The binder, an antibody Fv, covers a patch of strands, loops and helices on a Roadblock/LAMTOR2 domain-containing protein from Caldisericota. This surface mixes hydrophobic and charged side chains and includes both ends of the target chain.

Target sequence: MDTILNELSKVEGVRGVAIVSTDGLIVEANLPQDLDPDAVAGMCATSFRNSVTTAKVLGSGKVKHVLIETEMDFIIFSSIGNGFLAVVSSRKVNLGFLRIKIDKAVKEIKEKMLEE

Starting design: VH: EVQLVESGGGLVQPGGSLRLSCAASGFTFSSYFMHWVRQAPGKGLEWVAVIRPSLGSTAYADSVKGRFTISADTSKNTAYLQMNSLRAEDTAVYYCARAKVPLFPLLYYWGQGTLVTVSS VL: DIQMTQSPSSLSASVGDRVTITCRASQDIDIFLAWYQQKPGKAPKLLIYSADKLASGVPSRFSGSGSGTDFTLTISSLQPEDFATYYCQQHLSYSTTFGQGTKVEIK

Structure prediction before any mutation:
Amino acid sequence: MDTILNELSKVEGVRGVAIVSTDGLIVEANLPQDLDPDAVAGMCATSFRNSVTTAKVLGSGKVKHVLIETEMDFIIFSSIGNGFLAVVSSRKVNLGFLRIKIDKAVKEIKEKMLEE
Amino acid sequence: EVQLVESGGGLVQPGGSLRLSCAASGFTFSSYFMHWVRQAPGKGLEWVAVIRPSLGSTAYADSVKGRFTISADTSKNTAYLQMNSLRAEDTAVYYCARAKVPLFPLLYYWGQGTLVTVSS
Amino acid sequence: DIQMTQSPSSLSASVGDRVTITCRASQDIDIFLAWYQQKPGKAPKLLIYSADKLASGVPSRFSGSGSGTDFTLTISSLQPEDFATYYCQQHLSYSTTFGQGTKVEIK
């Protein structure tokens, strides 16, 4: 898990990455030191769950990604099944490239979920 | 290899307090979620609490919120369950458990259990 | 909390029988369901995870199926060592929950 997050953190513009359970528990994190990891995880999990509910109400199927575009950053939640990968990135990032890297990371995380 | 040993169980009066310990060995303690699961005599399994020792993240079953506190001391490779305001329905064998892998709460490793009896 | 309801609460069966136990979740848990076996005086043993995947060392006579809210554990040919209590567990969240259990008895 640490290796996957470390590699994703190397993408230019990425400021923080975390794996969070759907109930807001941090599984792994590489976040800026000025953030309270538990508070961030709790708020991110609430946002992700609301997005899942929205998709369900609209009949749109399972949530794959949530994008929050702010003045300064992209905040991306990507489903890993029983949790999600959270990525905070500056807006200067090539979003297409970042999404490819996120998809690779999600695949690797899912493979590690079943490893014994 | 992987071993979990619970201790601290005993007889306690209603309203009393007790602290359970789970001594862990054979793995990198801080890397895994640690769980407490209890089983009342003749009854089924009830999940109680979870902690991520390295991060301090916790969650509790509704039945114990506000009364029980899970904690961990990574220097001692030990998880704890502080149980306050004990009730008769808290009478159970208490197991500590660890997941097979860090990401899933698939409780593969279990201790032997320690009995807590709450009775007058 | 996600509530897990098992049925039946107990059953009697003979060696060689096919045994089926069901588990229903109070909400959609996708495939995130596990099954455990517990013998008297012992801690539970993980049998199946992610609905249909066998844990290491579990005999192939055990199988699981289901998704969403309805799940099944099947023992294709019951053996003497299979008389035990079986629990389902949702592992969608770390605030995990168990079913009430199903006791499988000889007869």

Every structure and binding change described here is a computational prediction, not an observation. Numbering is sequential along each chain.

## Mutant 1: heavy-chain F33Y/L103N

These mutations add a hydroxyl in CDR-H1 and replace a CDR-H3 leucine with an amide. The starting design has no reliable placement on the target, so the original contacts are unknown. Computed binding goes down. The mutant cannot be placed either, leaving the drop unexplained.

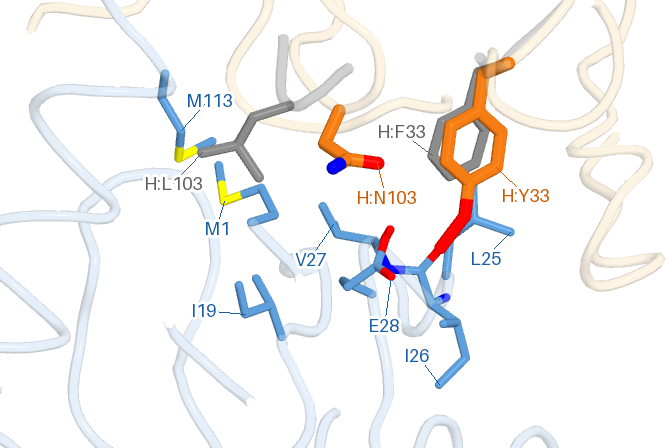
Heavy-chain F33Y/L103N, with old side chains gray, new ones orange, and target residues including L25, V27 and M113 blue. Throughout, dashed lines are the polar contacts of just the one model drawn; the text counts only contacts that most of the models share.

## Mutant 2: heavy-chain P102Y

Tyrosine replaces a CDR-H3 proline whose contacts are likewise unknown. This is a better predicted binder and becomes the best design so far. The tyrosine hydrogen-bonds to target D2 and lies against E28. Its larger surface, or a freer backbone, may help the loop settle.

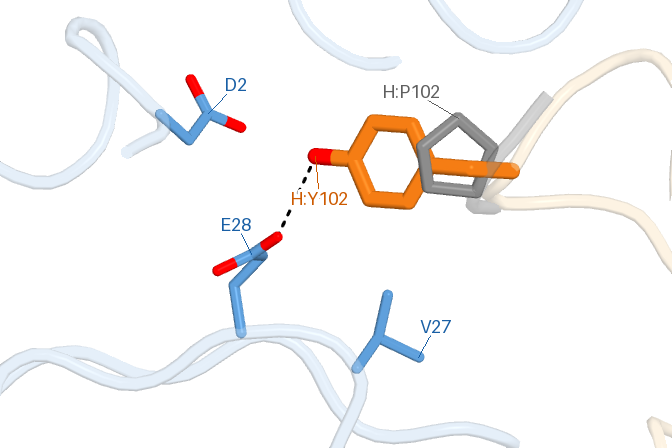
Heavy-chain P102Y with target D2, V27 and E28.

## Mutant 3: heavy-chain R52K/L55F

In CDR-H2, the arginine hydrogen-bonds to the target V27 backbone and forms a salt bridge with E28, while the leucine grazes target I26 and V27. Computed binding holds about level, and neither mutation is kept. Lysine preserves both polar interactions, suggesting that either cation serves. Phenylalanine meets target I26, E28 and A29 without evident benefit.

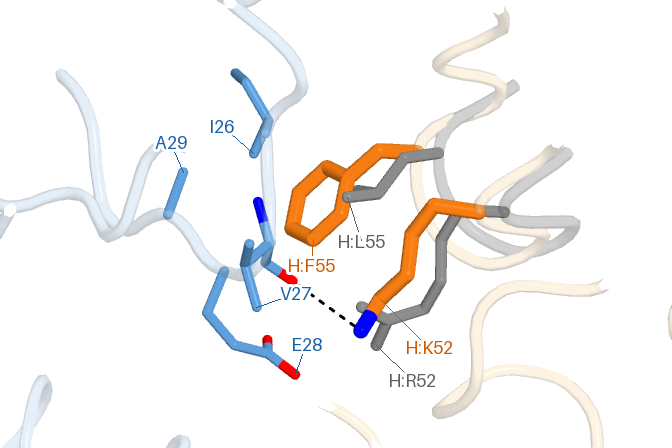
Heavy-chain R52K/L55F with target I26 through A29.

## Mutant 4: heavy-chain T58I/Y108N

The CDR-H2 threonine brushes target L25, and the CDR-H3 tyrosine has no lasting contact. Computed binding goes up sharply, and both mutations are carried forward. The new side chains only skim target L25 and E116, respectively. Elsewhere, heavy-chain Y102 gains target I109, and heavy-chain F104 shifts from target N82 and M113 to S21 and L25. The benefit may come from reseating CDR-H3, though neither mutation can be credited alone.

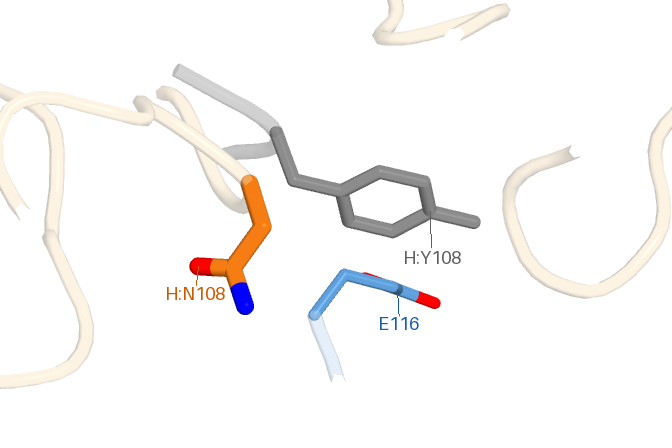
Heavy-chain Y108N with target E116.

## Mutant 5: heavy-chain S57F

This CDR-H2 serine rests on target L25 and hydrogen-bonds to the I26 backbone. With phenylalanine, the design is a far poorer predicted binder and loses its reliable placement. The ring cannot make that bond and is probably too bulky.

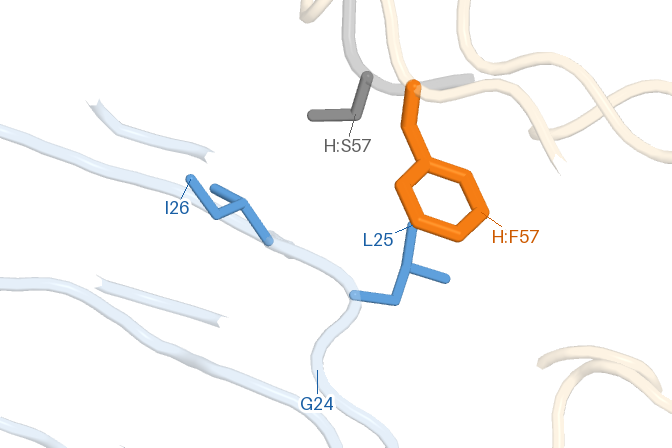
Heavy-chain S57F with target G24, L25 and I26.

## Mutant 6: heavy-chain L106S

The CDR-H3 leucine lies against target E116. With serine, computed binding goes down. The shorter side chain makes no steady contact, probably for lack of reach, and light-chain Y49 loses its hydrogen bond to the target L114 backbone.

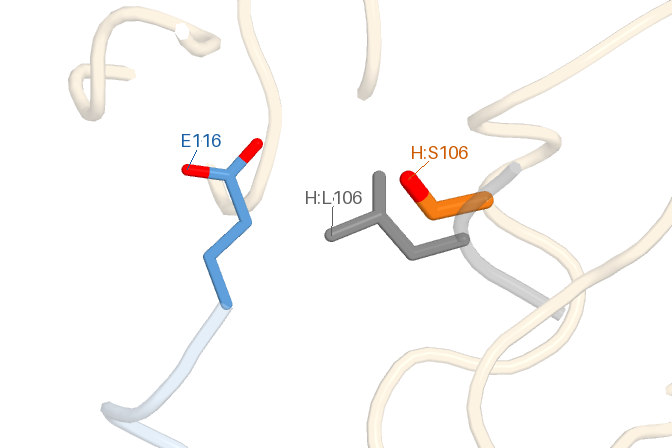
Heavy-chain L106S with target E116.

## Mutant 7: light-chain F32Y

A hydroxyl is added to the CDR-L1 ring that covers target G81, N82 and M113. The result is a poorer predicted binder. Tyrosine gains a hydrogen bond to the target N82 backbone but leaves M113, and light-chain Y49 loses packing against target E115 and E116. The new bond apparently fails to repay those losses.

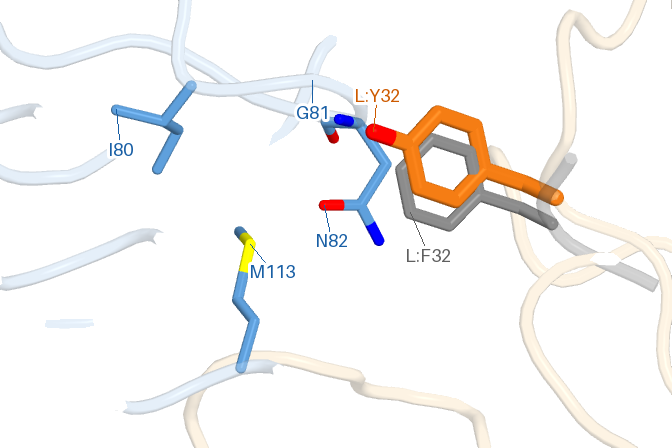
Light-chain F32Y with target I80, G81, N82 and M113.

## Mutant 8: heavy-chain R52S, light-chain Y94R

The heavy-chain arginine engages target V27 and E28. The CDR-L3 tyrosine touches target D23 and L25, and its backbone hydrogen-bonds to D23. Computed binding goes down steeply, and no dependable placement remains. Losing the salt bridge, the aromatic packing or both could be responsible.

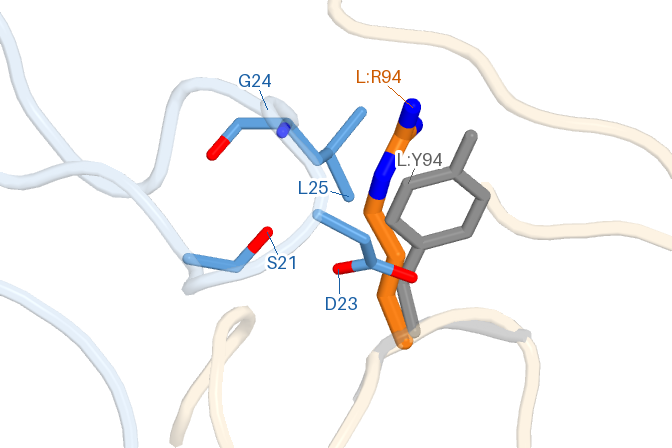
Light-chain Y94R laid onto the earlier design's pose, with target S21, D23, G24 and L25.

## Mutant 9: heavy-chain K100R/N108R

In CDR-H3, the lysine hydrogen-bonds to the backbone of target K112 and E115, and the asparagine just reaches E116. The mutant is a poorer predicted binder. Heavy-chain R108 forms a salt bridge with target E116, but heavy-chain R100 merely leans on that residue. The lost backbone bonds, along with lost packing by heavy-chain Y102 and F104, may outweigh the new charge pair.

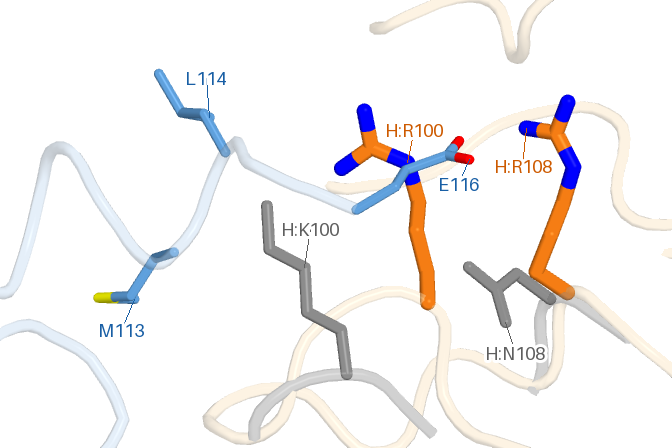
Heavy-chain K100R/N108R with target M113, L114 and E116, the old binder laid onto the new pose.

## Mutant 10: light-chain F32S

Serine replaces the ring over target G81, N82 and M113. Computed binding goes down a long way. Only a faint contact with target N82 survives, suggesting that this patch needs a broad nonpolar side chain.

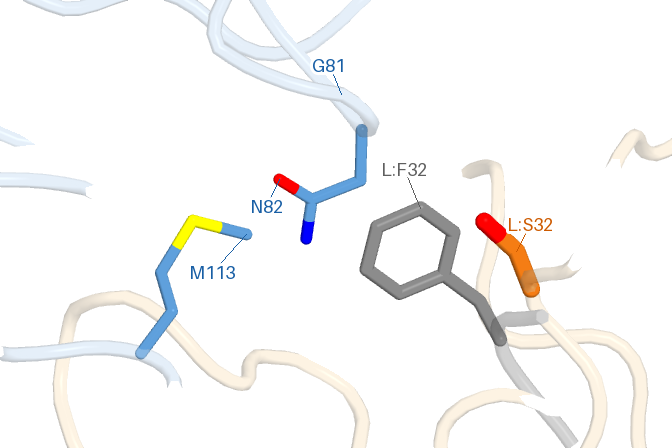
Light-chain F32S with target G81, N82 and M113.

## Mutant 11: heavy-chain P105L, light-chain Y49F

The CDR-H3 proline has no stable contact. The framework tyrosine hydrogen-bonds to the backbone of target L114 and E116 and rests against E115 and E116. Together the mutations give a better predicted binder, now the best design so far. Phenylalanine lies along target L114, E115 and E116, and light-chain L46 also reaches E116, while the new leucine stays off the target. Either nonpolar packing or an altered loop shape could explain the gain.

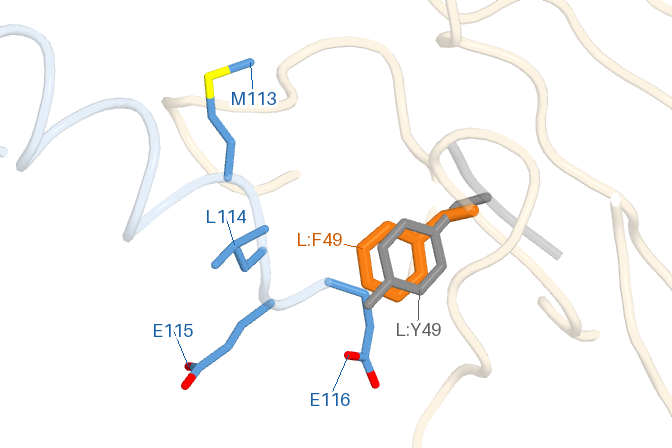
Light-chain Y49F with target M113 through E116.

## Mutant 12: heavy-chain L55G/L106R

These leucines touch target E28 and E116, respectively. Replacing both sends computed binding down markedly. Glycine loses its contact, and arginine hydrogen-bonds to the target E115 backbone without forming a salt bridge. Packing against these glutamates may matter more than offering an opposite charge, although the two effects cannot be separated.

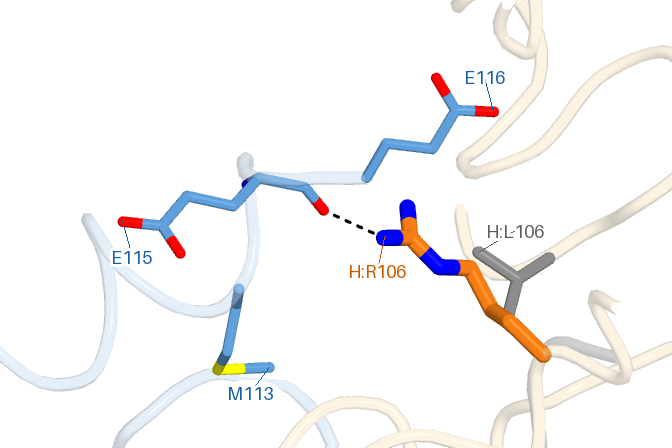
Heavy-chain L106R with target M113, E115 and E116.

## Mutant 13: heavy-chain Y102D

The tyrosine now sits among target M1, I19, I109 and K112, hydrogen-bonding to the M1 backbone and, through its own backbone, to N82. Aspartate makes a much poorer predicted binder. It touches only target M1 and K112 and loses both bonds. A short, charged group probably suits this largely hydrophobic pocket badly.

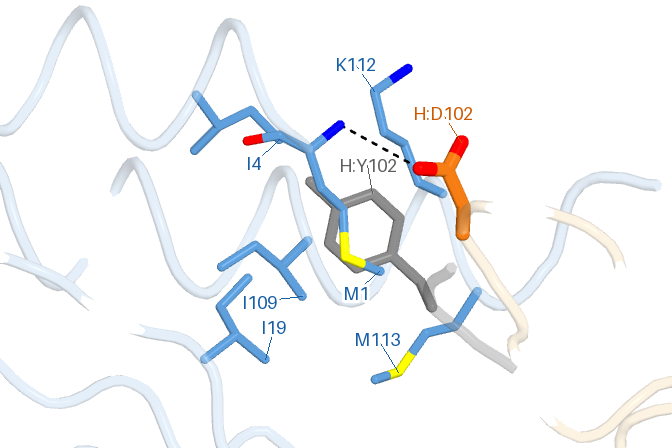
Heavy-chain Y102D with target residues including M1, I19, I109 and K112.

## Mutant 14: heavy-chain L55F/L103I

The CDR-H2 leucine contacts target E28, and the CDR-H3 leucine contacts target M113. Computed binding goes down substantially. Phenylalanine moves to target I26 and A29, isoleucine touches M113 and E116, and heavy-chain Y102 loses its bond to target N82. Heavy-chain L55F is tolerated in mutant 3, which casts suspicion on the β-branched isoleucine, but the surrounding sequence differs there.

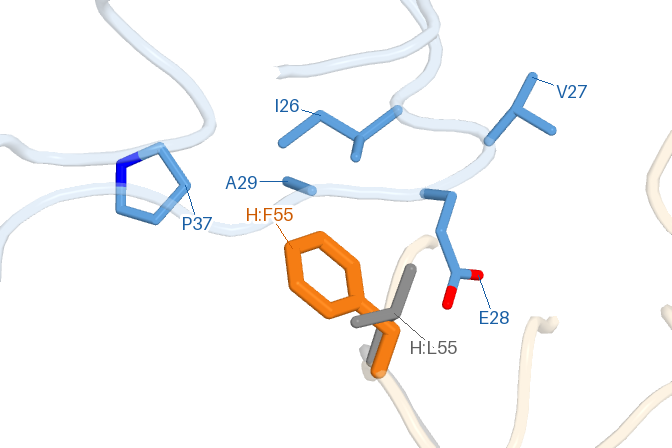
Heavy-chain L55F with target I26 through A29 and P37.

## Mutant 15: heavy-chain L106Y

An aromatic ring replaces the leucine beside target E116. This is a far poorer predicted binder. Tyrosine finds no lasting contact, and heavy-chain V101 comes away from target V27 and E28. Since serine also loses ground here, leucine's size and shape seem to matter.

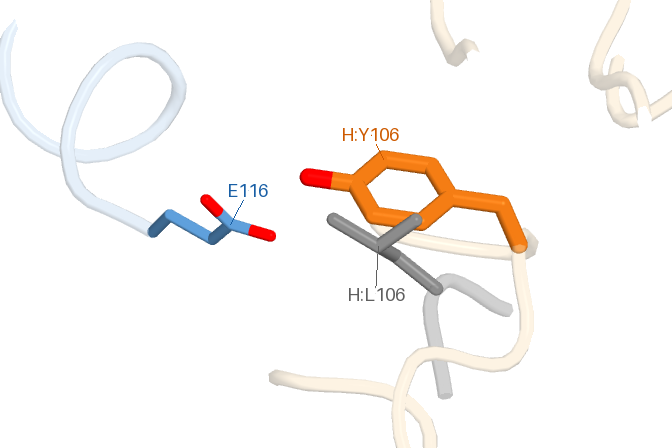
Heavy-chain L106Y with target E116.

## Mutant 16: heavy-chain S57M/Y102M

The serine hydrogen-bonds to the target I26 backbone, and the pocket tyrosine to that of target M1. Computed binding goes down heavily. The methionines retain the packing and add target D38 and M113, respectively, but both side-chain hydrogen bonds vanish. Extra contact apparently cannot replace them, though each mutation's share is unknown.

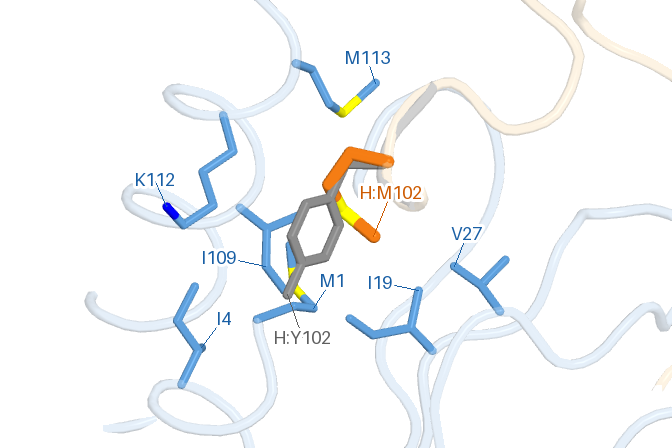
Heavy-chain Y102M with target residues including M1, I19, I109 and M113.

## What the predictions favor

The best design overall is mutant 11, a far better predicted binder than the start. It carries heavy-chain T58I/P102Y/P105L/Y108N and light-chain Y49F.

Final design: VH: EVQLVESGGGLVQPGGSLRLSCAASGFTFSSYFMHWVRQAPGKGLEWVAVIRPSLGSIAYADSVKGRFTISADTSKNTAYLQMNSLRAEDTAVYYCARAKVYLFLLLNYWGQGTLVTVSS VL: DIQMTQSPSSLSASVGDRVTITCRASQDIDIFLAWYQQKPGKAPKLLIFSADKLASGVPSRFSGSGSGTDFTLTISSLQPEDFATYYCQQHLSYSTTFGQGTKVEIK

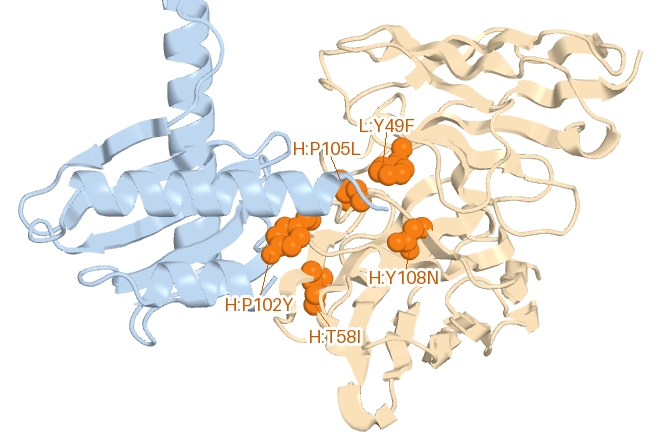
The final complex, with the target pale blue, the binder pale orange and side chains that differ from the start as orange spheres.

The predictions favor tyrosine at heavy-chain 102, filling the pocket of target M1, I19, I109 and K112 while hydrogen-bonding to the backbone. Along target L25 to E28, they favor a small hydrogen-bonding serine at heavy-chain 57 and probably a cation at heavy-chain 52, with heavy-chain F104 and light-chain Y94 supplying aromatic packing.

Target G81, N82 and M113 are best served by phenylalanine at light-chain 32. The target's acidic tail takes leucine at heavy-chain 106, accompanied by heavy-chain N108 and light-chain F49, each introduced only as half of a pair.

The changes to avoid are bulk at heavy-chain 57, a short acidic residue in the pocket, and serine or tyrosine at heavy-chain 106 or light-chain 32. Mutants that add arginine near the acidic tail also fare worse: a new polar interaction brings no predicted gain in them when established contacts are lost.